# An antibody Fv against a Ktedonobacterales response regulator

The starting design was an antibody Fv of 226 residues, set against a largely helical face of a response regulator from Ktedonobacterales, possibly a single domain of that protein.

Target: MIQQETCSPAQTTSPAFKLIIVVEDDADFGACLIQMIREETPYRAIHAHDAFEALRMTGHFKFDLFLLDYQLPGIDGLDLYDLLRSTEGHENVPALFITASSRLPQKELEKRKLHSLYKPFELDELTRTLRELLEPQEA

Starting design: VH: EVQLEESGGGLVTPGGSLRLSCAASGYSIEGYTMSWVRQTPEKRLEWVAFISGSGRNTSYPDTVKGRFTISRDDAKNTLYLQMSSLQSEDTAMYYCTRIGHKGLDYWGRGTTLTVSS VL: QAVVTQESALTTSPGETVTLTCRSSTGAITENNLPNWVQEKPDHLFTGLIGATDLRMAGVPVRFSGSLIGGKAALTITGAQTEDEAIYFCALRYFYSFVFGGGTKLTVL

The two are predicted to dock like this:
């Protein structure tokens, strides 16, 4: 009796998860965002508590989306995005900005084709926006 | 190939003004953080100015704040340093640099400023 | 203000492993200082080597590696070559500014 011992190619080619970096200096809100992503989406997320941690992580991990608070200590989220996208392999990674403020530089976001959500936002709004940015669209 | 080329250096008397330029080729500077670094005659490197990728944020050390202005013209792919109220301590070789996520990844060839009476 | 200190000079031989160090007067260097290493060769030729502690810049040979050792930033050249004779600067990053060390002159004999 001969049994087939080979793995299914489909199992070895399972889709890689999408990985999100969440850059948020408020520990409680950051943890909240991580939990919402974990519980309500198929995506994975890593929390960076400041811009320096985010810069270090993008050197060691490939991210599929940058979720950035616009207001960060010492640097705004848009300037951080420009630094992060300078990493090989991150040039075209989409970003979603989270802000409580109308101080977002809308003209600069439009030039880069970037998206924003204003606090407060509903869970459905966050998950829908993440899906739109991370999933290919049907023709 | 990526290149940064500085120009506009020269001899200036104390109190004078000068503008340095840095032409980039091989890549666009748009959206990238750019800076100026100088090397003094004593061979010390000093950061001089920083401008964010959007051009909205600039920063300077106290030694040059109020006298130096960094700016960018992304359409011309060029970085500038406007210097005024020059002092002998500003004598140095001035380098245009790009700051990537890793750090100071591209350096120009340098242009010399001499401030002497 | 922080003072960044490096060895003034080191001598090595082709094929040897050499480690240059960088320390701060204000305390241990951490990953949040995003240490950089920059090489200066004759005729004022500056090249970025390492950033964010251990990330090699594009085109930098694998013999160059960065690390944190005992609260210092370190640049290690594994199998030094004669062309590695140069001055090596350490730089620590704080938001928009860099603080440079005095440089280490590496001689390869």
């Amino acid at each position: 009796m001969i049994q087939q011992e080979t793995c299914s190619p489909a199992q070895t080619t399972s889709p890689a998860f999408k990985l999100i970096i969440v850059v948020e200096d408020d520990a409680d809100f950051g943890a909240c965002l991580i939990q919402m992503i974990r519980e309500e989406t198929p995506y994975r997320a890593i929390h960076a508590h400041d811009a320096f941690e985010a810069l270090r992580m993008t050197g060691h991990f490939k991210f599929d989306l940058f979720l950035l608070d616009y207001q960060l200590p010492g640097i705004d989220g848009l300037d951080l995005y420009d630094l992060l996208r300078s990493t090989e392999g991150h040039e075209n990674v989409p970003a979603l900005f989270i802000t409580a403020s109308s101080r977002l530089p809308q003209k600069e976001l439009e030039k880069r084709k970037l998206h924003s959500l204003y606090k407060p936002f509903e869970l459905d709004e966050l998950t829908r926006t993440l899906r739109e940015l991370l999933e290919p669209q049907e023709a | 190939e990526v290149q940064l080329e500085e120009s506009g250096g020269g001899l200036v008397t104390p109190g004078g003004s000068l503008r340095l330029s840095c032409a980039a080729s091989g890549y666009s500077i748009e959206g990238y953080t750019m800076s100026w670094v100088r090397q003094t005659p004593e061979k010390r490197l000093e950061w001089v100015a920083f401008i964010s990728g959007s051009g909205r944020n600039t920063s300077y050390p106290d030694t040059v704040k109020g006298r130096f202005t960094i700016s960018r013209d992304d359409a011309k792919n060029t970085l500038y340093l406007q210097m005024s109220s020059l002092q002998s301590e500003d004598t140095a070789m001035y380098y245009c640099t790009r700051i990537g996520h890793k750090g100071l990844d591209y350096w120009g060839r340098g242009t010399t400023l001499t401030v002497s009476s | 203000q922080a003072v960044v200190t490096q060895e003034s000079a080191l001598t090595t031989s082709p094929g040897e492993t050499v480690t240059l160090t960088c320390r701060s007067s204000t305390g241990a260097i951490t990953e949040n200082n995003l240490p950089n290493w920059v090489q200066e060769k004759p005729d004022h030729l500056f090249t970025g080597l390492i950033g964010a502690t251990d990330l090699r810049m594009a085109g930098v040979p694998v013999r160059f590696s960065g690390s944190l050792i005992g609260g210092k930033a370190a640049l290690t050249i594994t199998g030094a070559q004669t062309e590695d004779e140069a001055i090596y600067f350490c730089a620590l990053r704080y938001f928009y500014s860099f603080v440079f060390g005095g440089g280490t002159k590496l001689t390869v004999l």

Binder residues carry the prefix H: or L: for the heavy or light chain, and target residues carry none. Numbering is sequential along each chain and follows no antibody scheme. All structures and effects described here came from prediction rather than measurement, and real binding may differ.

In CDR-H2, H:R56 and H:N57 engaged a patch made of Y70, D76, D79 and P105. CDR-H1 met R85 and S86, while H:H101 of CDR-H3 lay among L55, G59, S86 and T87. On the light chain, L:L34 and L:F95 rested against F52, L:E31 formed a salt bridge with R56, and L:L55 covered G59 and H60.

Each mutant was made from the reference, the best design up to that point, and compared with it. The starting design was the first reference.

## CDR-L2 and the heavy-chain loops

L:L55M replaced the leucine lying against G59 and H60. Predicted affinity fell, and the mutant was dropped. No reliable pose emerged, so its contacts could not be read. A compact, branched leucine may have suited the shallow surface over a glycine better than a flexible methionine.

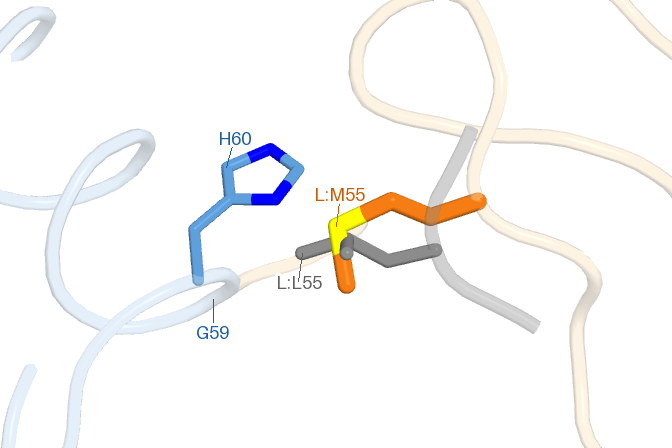
L:L55M beside G59 and H60, with the old side chain in gray, the new one in orange and target residues in blue. Dashes in these pictures mark polar contacts in a single prediction; the text goes by what most predictions agree on, which may be fewer bonds.

H:G31Y added a ring where glycine had only grazed D82, R85 and R112. Computed binding went up, and this mutant became the reference. The tyrosine packed against R85, K111 and R112. Arginine and lysine have long aliphatic stems beneath their charged tips, and the ring probably gained by covering surface that glycine had left bare.

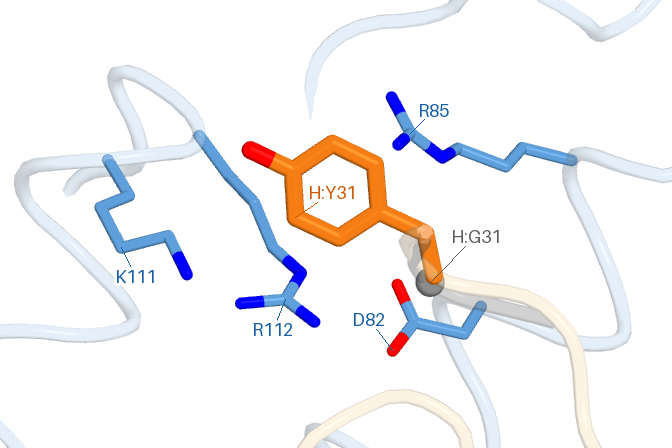
H:G31Y with D82, R85, K111 and R112.

H:H101K changed a histidine that contacted L55, T58 and T87 and hydrogen-bonded to both threonines and to the backbones of L55 and G59. The mutation was computed to be unfavorable and was discarded. Lysine kept a bond from its own backbone to S86, touched T58 and bonded to H90, but gave up the other hydrogen bonds. Its amino group probably reached too far to serve these nearby partners.

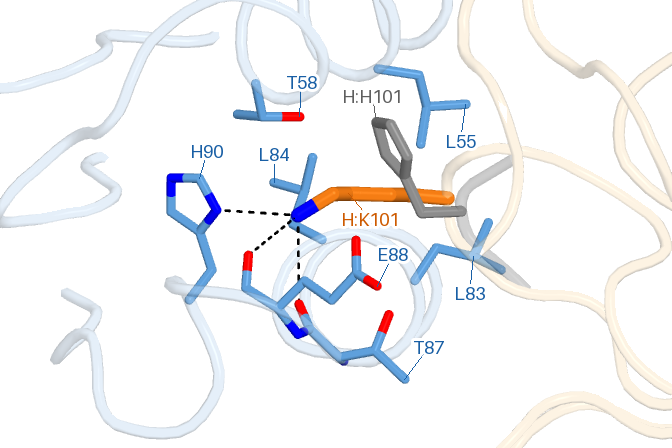
H:H101K among L55, T58, L83, T87 and H90.

Nearby, H:I99K put a charge in place of an isoleucine that only brushed L83. Predicted affinity decreased, so isoleucine stayed. Lysine made the same marginal contact, which left the result unexplained at the interface. The position may have needed a nonpolar residue to support CDR-H3.

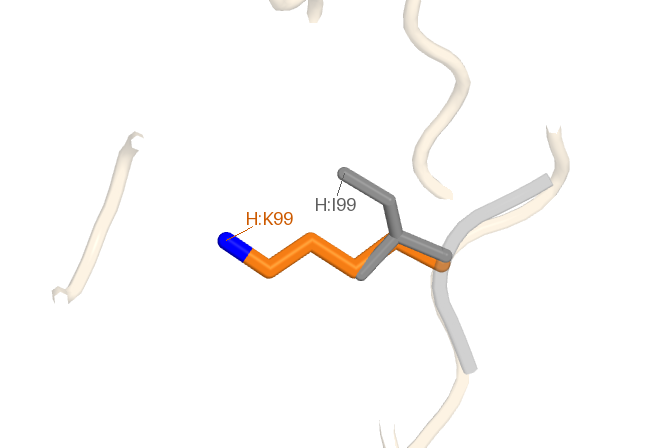
H:I99K, with no target residue close enough to be drawn.

H:R56K kept the charge of an arginine that formed a salt bridge with D76, bonded to Y70 and leaned on P105. Computed binding dropped steeply, and the arginine was retained. The mutant could not be placed on the target with confidence. Charge alone was apparently insufficient: a flat guanidinium group can donate hydrogen bonds in several directions while packing with its face, which lysine cannot match.

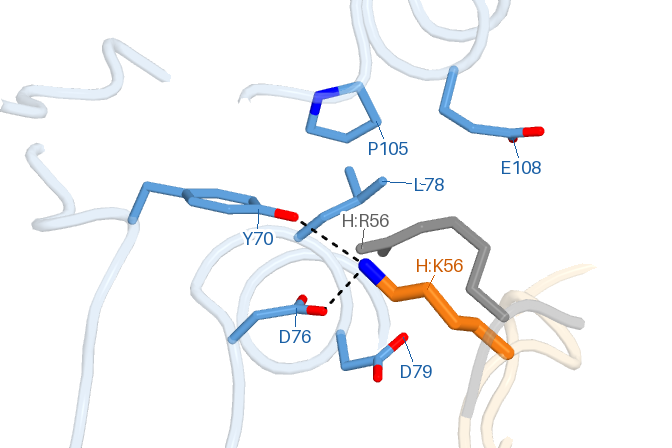
H:R56K with Y70, D76, D79 and P105.

H:H101N shortened the histidine held among L55, T58, G59, S86 and T87. Predicted affinity rose, making this the new reference. Asparagine preserved the hydrogen bonds to T58, T87, S86 and the L55 backbone, and its main chain gained one to that of L83. Elsewhere, L:L34 reached R56 and H:Y31 left R85. Given the lysine result, this site seemed to prefer a short, neutral polar group that let the loop settle close.

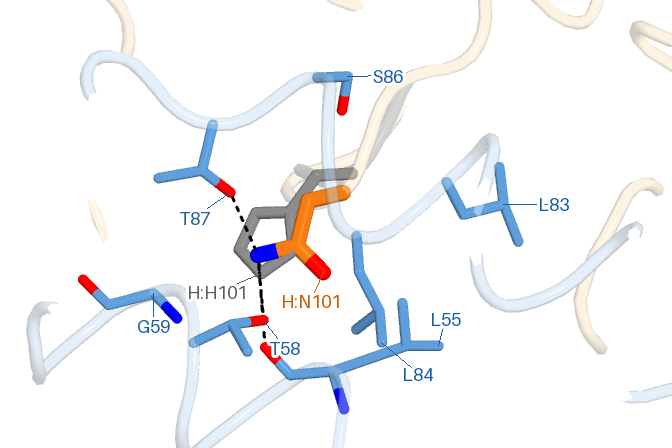
H:H101N among L55, T58, G59, L83, S86 and T87.

## The light chain near F52 and H60

L:P35A altered a CDR-L1 proline with no lasting target contact. Predicted affinity was essentially unchanged, and the mutation was not adopted. Alanine also stayed clear of the target. Small gains and losses elsewhere may have canceled, and the proline's rigidity seemed dispensable.

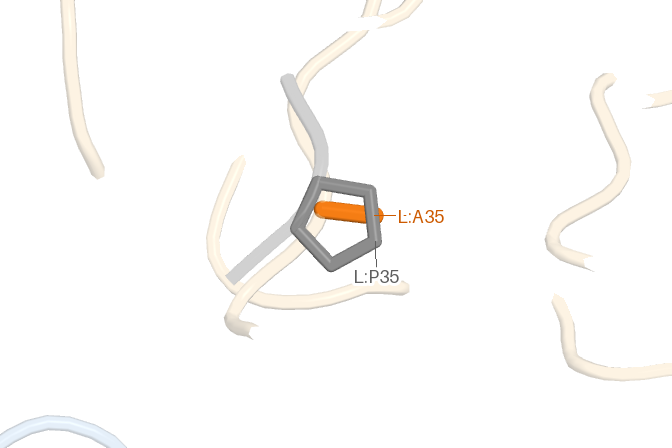
L:P35A, with no target residue close enough to be drawn.

L:N32F exchanged an asparagine resting on F52 for an aromatic residue. Computed binding went down, leaving the reference as it was. Phenylalanine still packed on F52 but found no further partner, and the main-chain bond between H:N101 and L83 disappeared. The larger ring may have nudged the binder out of position.

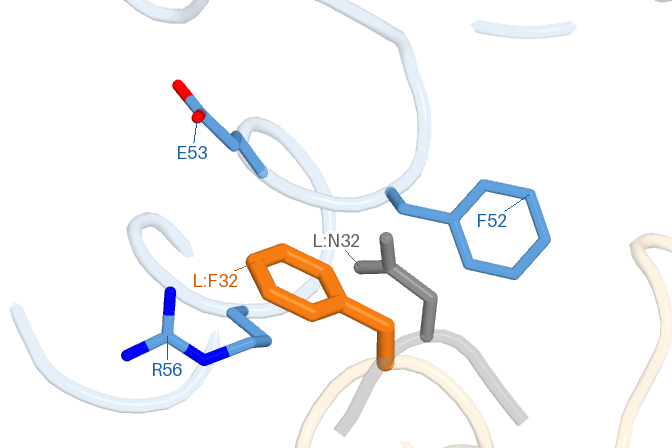
L:N32F beside F52, E53 and R56.

L:L55F placed a ring where leucine covered G59 and H60. This was computed to be strongly unfavorable and was set aside. Phenylalanine held no persistent contact with the target. L:D54 also lost its hydrogen bond to H60, L:L34 left R56, and L:F95 left G74. The ring probably fitted this shallow spot poorly and disturbed the seating of the light chain.

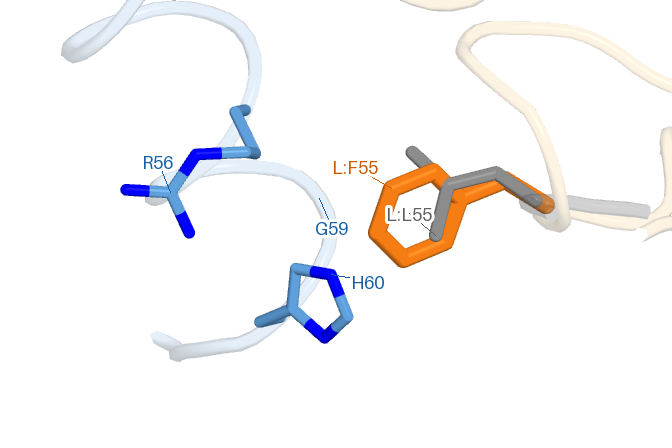
L:L55F with R56, G59 and H60.

L:L55R substituted a long, charged side chain for the same leucine over G59 and H60. Predicted affinity fell, and leucine remained. Arginine merely skimmed L55, G59 and T87, while the H:R56 salt bridge to D79 and the H:N101 bond to the L55 backbone were lost. Together with methionine and phenylalanine, it suggested that leucine's size and shape mattered more than hydrophobicity alone.

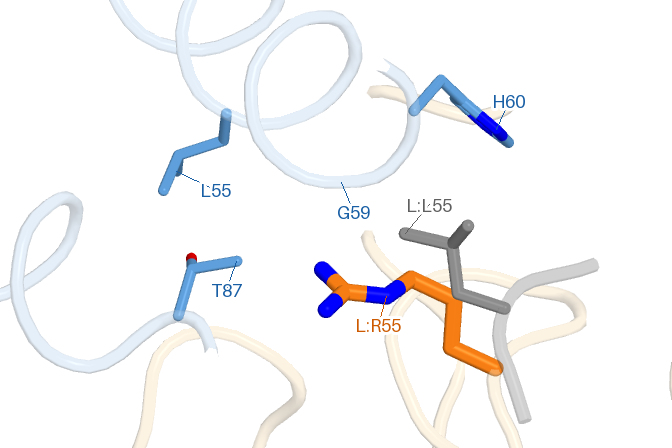
L:L55R with L55, G59, H60 and T87.

## The surface around L83

H:Y27R changed a CDR-H1 tyrosine that made no regular contact with the target. Computed binding stayed about level, and the reference stood. Arginine found no stable partner either. A few contacts appeared elsewhere, but the new charge seemed too peripheral to matter.

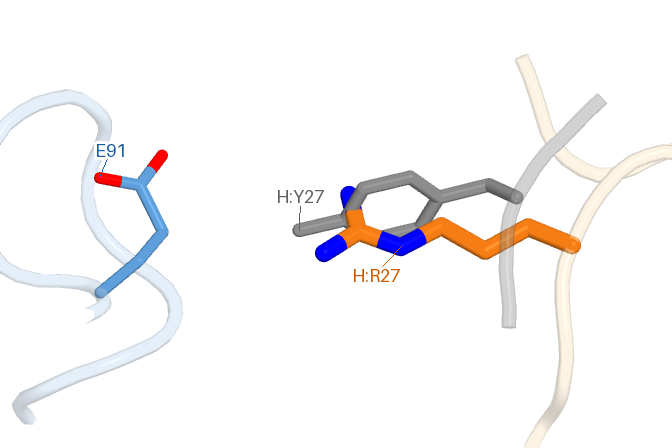
H:Y27R near E91.

H:T33P + H:I99V changed two residues that each only grazed L83. Predicted affinity increased, and both were carried into the reference. Proline packed against L83, whereas valine remained marginal. L:F95 gained contact with L55, L:Y96 with D79 and H:N57 with D76, although H:N101 lost its bonds to T58 and L83. Better nonpolar cover for L83 was a plausible cause, but neither mutation was tested alone.

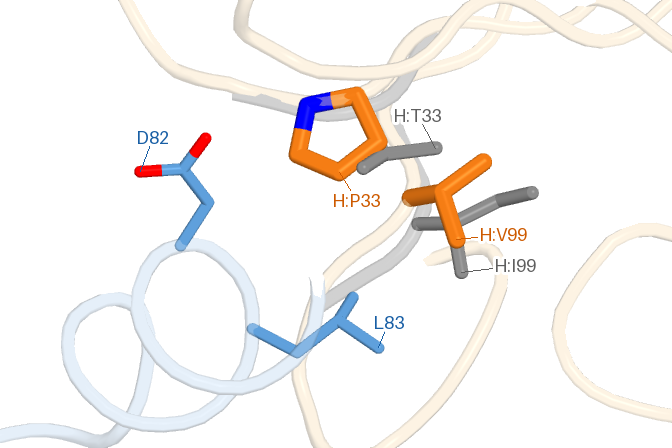
H:T33P + H:I99V with D82 and L83.

H:V99I + L:L55N restored isoleucine in place of the valine at the fringe of L83 and made the leucine over G59 and H60 polar. Computed binding went down sharply, and neither was kept. Isoleucine brushed L83 and S86. Asparagine maintained leucine's contacts and even bonded to H60, while H:N101 regained T58 but stopped packing on L55. The earlier light-chain results cast suspicion on the loss of leucine, though the two effects could not be separated.

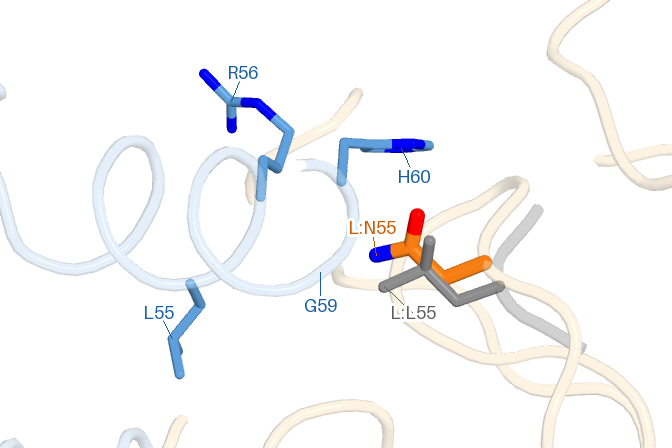
L:L55N with L55, R56, G59 and H60.

H:V99R introduced a large cation in place of the valine that lightly touched L83. Predicted affinity decreased greatly, so valine was kept. Arginine only skimmed L83 and S86, and the contacts offered no clear explanation. As with lysine here, a long, charged side chain may have been hard to accommodate at the base of CDR-H3.

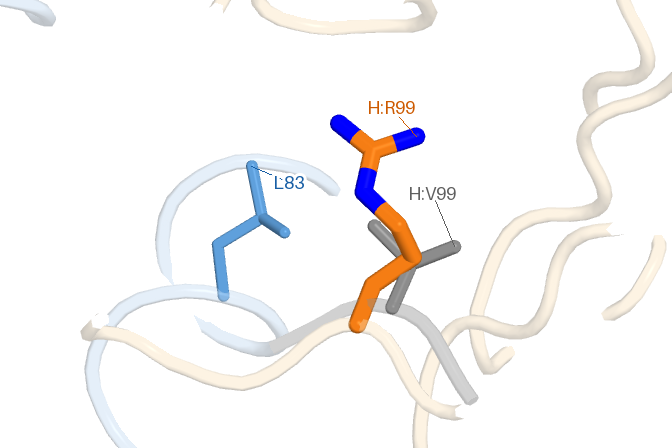
H:V99R near L83.

## The acidic patch and its basic rim

L:Y96L removed a CDR-L3 tyrosine that lay against I75 and D79 and hydrogen-bonded to the latter. The change was computed to be unfavorable and went no further. Leucine made only a glancing contact with L83. H:S52 and H:S54 picked up bonds to D79, but contacts with E108, P105 and the L55 backbone were lost. Tyrosine's reach and hydroxyl probably helped to fix the pose.

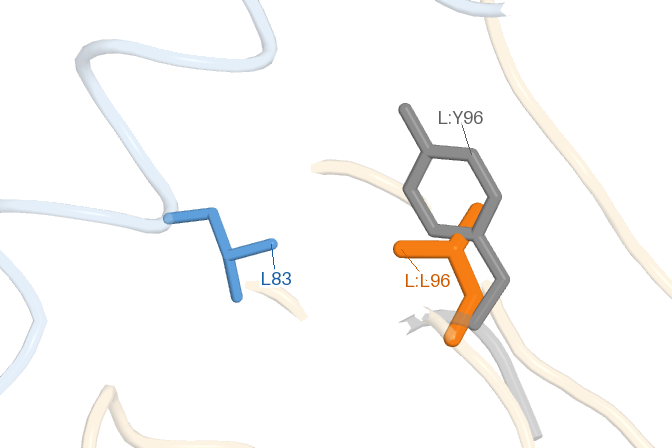
L:Y96L near L83, with the old binder laid onto the new pose.

H:S54K lengthened a serine that rested against E108. Predicted affinity fell steeply, and the serine stayed. Lysine ended up close to the like charge of K111 without pairing with E108. H:Y31 lost its hold on K111, and H:R56 left P105. Repulsion was the likely reason, since the acidic E108 sat beside basic neighbors.

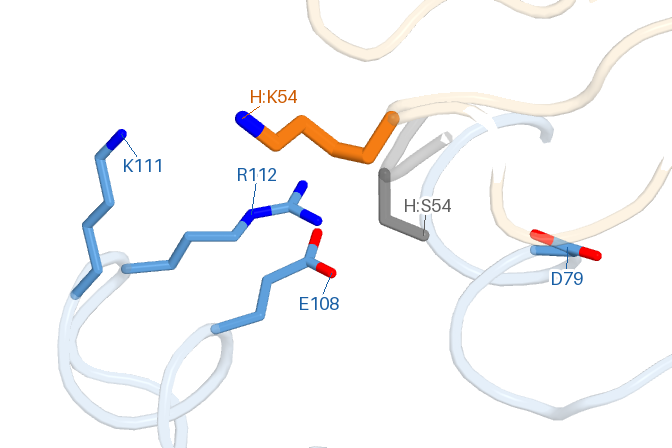
H:S54K with D79, E108, K111 and R112.

H:Y31F + H:P33F + L:L34I changed the tyrosine that packed on K111 and R112 and bonded to the K111 backbone, the proline on L83, and the leucine on F52. Computed binding went up, and the triple mutant became the reference. H:F31 lacked the hydrogen bond but covered R85 as well as K111 and R112. H:F33 spread across D79, D82 and L83, L:I34 stayed on F52, and H:N57 lost its bond to D76. Broader aromatic packing probably helped, although no single mutation could be credited.

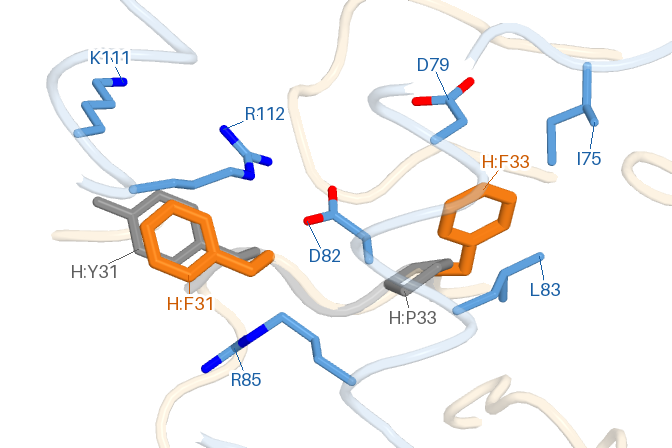
H:Y31F + H:P33F with D79, D82, L83, R85, K111 and R112.

## The interface as a whole

The best design differed from the start by H:G31F + H:T33F + H:I99V + H:H101N + L:L34I. Its predicted affinity was far higher than the starting design's, and its interface was modelled with confidence.

Final design: VH: EVQLEESGGGLVTPGGSLRLSCAASGYSIEFYFMSWVRQTPEKRLEWVAFISGSGRNTSYPDTVKGRFTISRDDAKNTLYLQMSSLQSEDTAMYYCTRVGNKGLDYWGRGTTLTVSS VL: QAVVTQESALTTSPGETVTLTCRSSTGAITENNIPNWVQEKPDHLFTGLIGATDLRMAGVPVRFSGSLIGGKAALTITGAQTEDEAIYFCALRYFYSFVFGGGTKLTVL

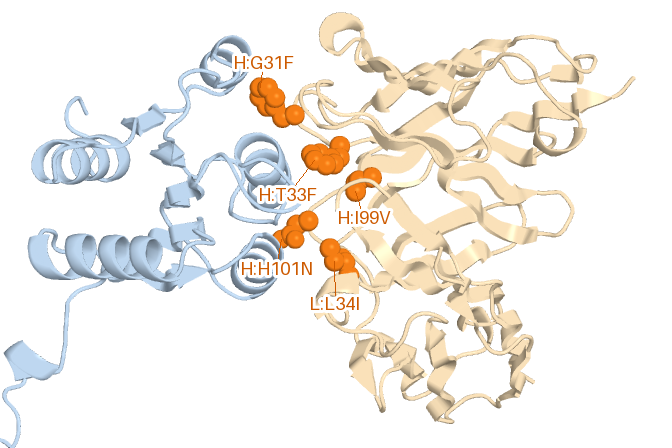
The whole final complex, with the target in pale blue, the binder in pale orange and side chains that differ from the start as orange spheres.

The predictions favored arginine at H:R56 to engage D76 and D79, tyrosine at L:Y96 to bond to D79, and a short, neutral amide at H:N101 to bond to T87 and the L55 backbone. They also favored an aromatic ring at H:F31 across R85, K111 and R112, and leucine at L:L55 over G59 and H60. H:F33 on L83 and L:I34 on F52 were supported only as part of a combination. L:F95 on F52 and the L:E31 salt bridge to R56 completed the interface but were never varied.

The changes to avoid, by the same predictions, were lysine at H:R56, H:N101 or H:S54, a long cation at H:V99, a bulky ring at L:N32, and loss of the L:Y96 tyrosine or the L:L55 leucine. Overall, the target appeared to want well-fitted nonpolar cover around a few precisely placed polar groups, and no added positive charge improved computed binding.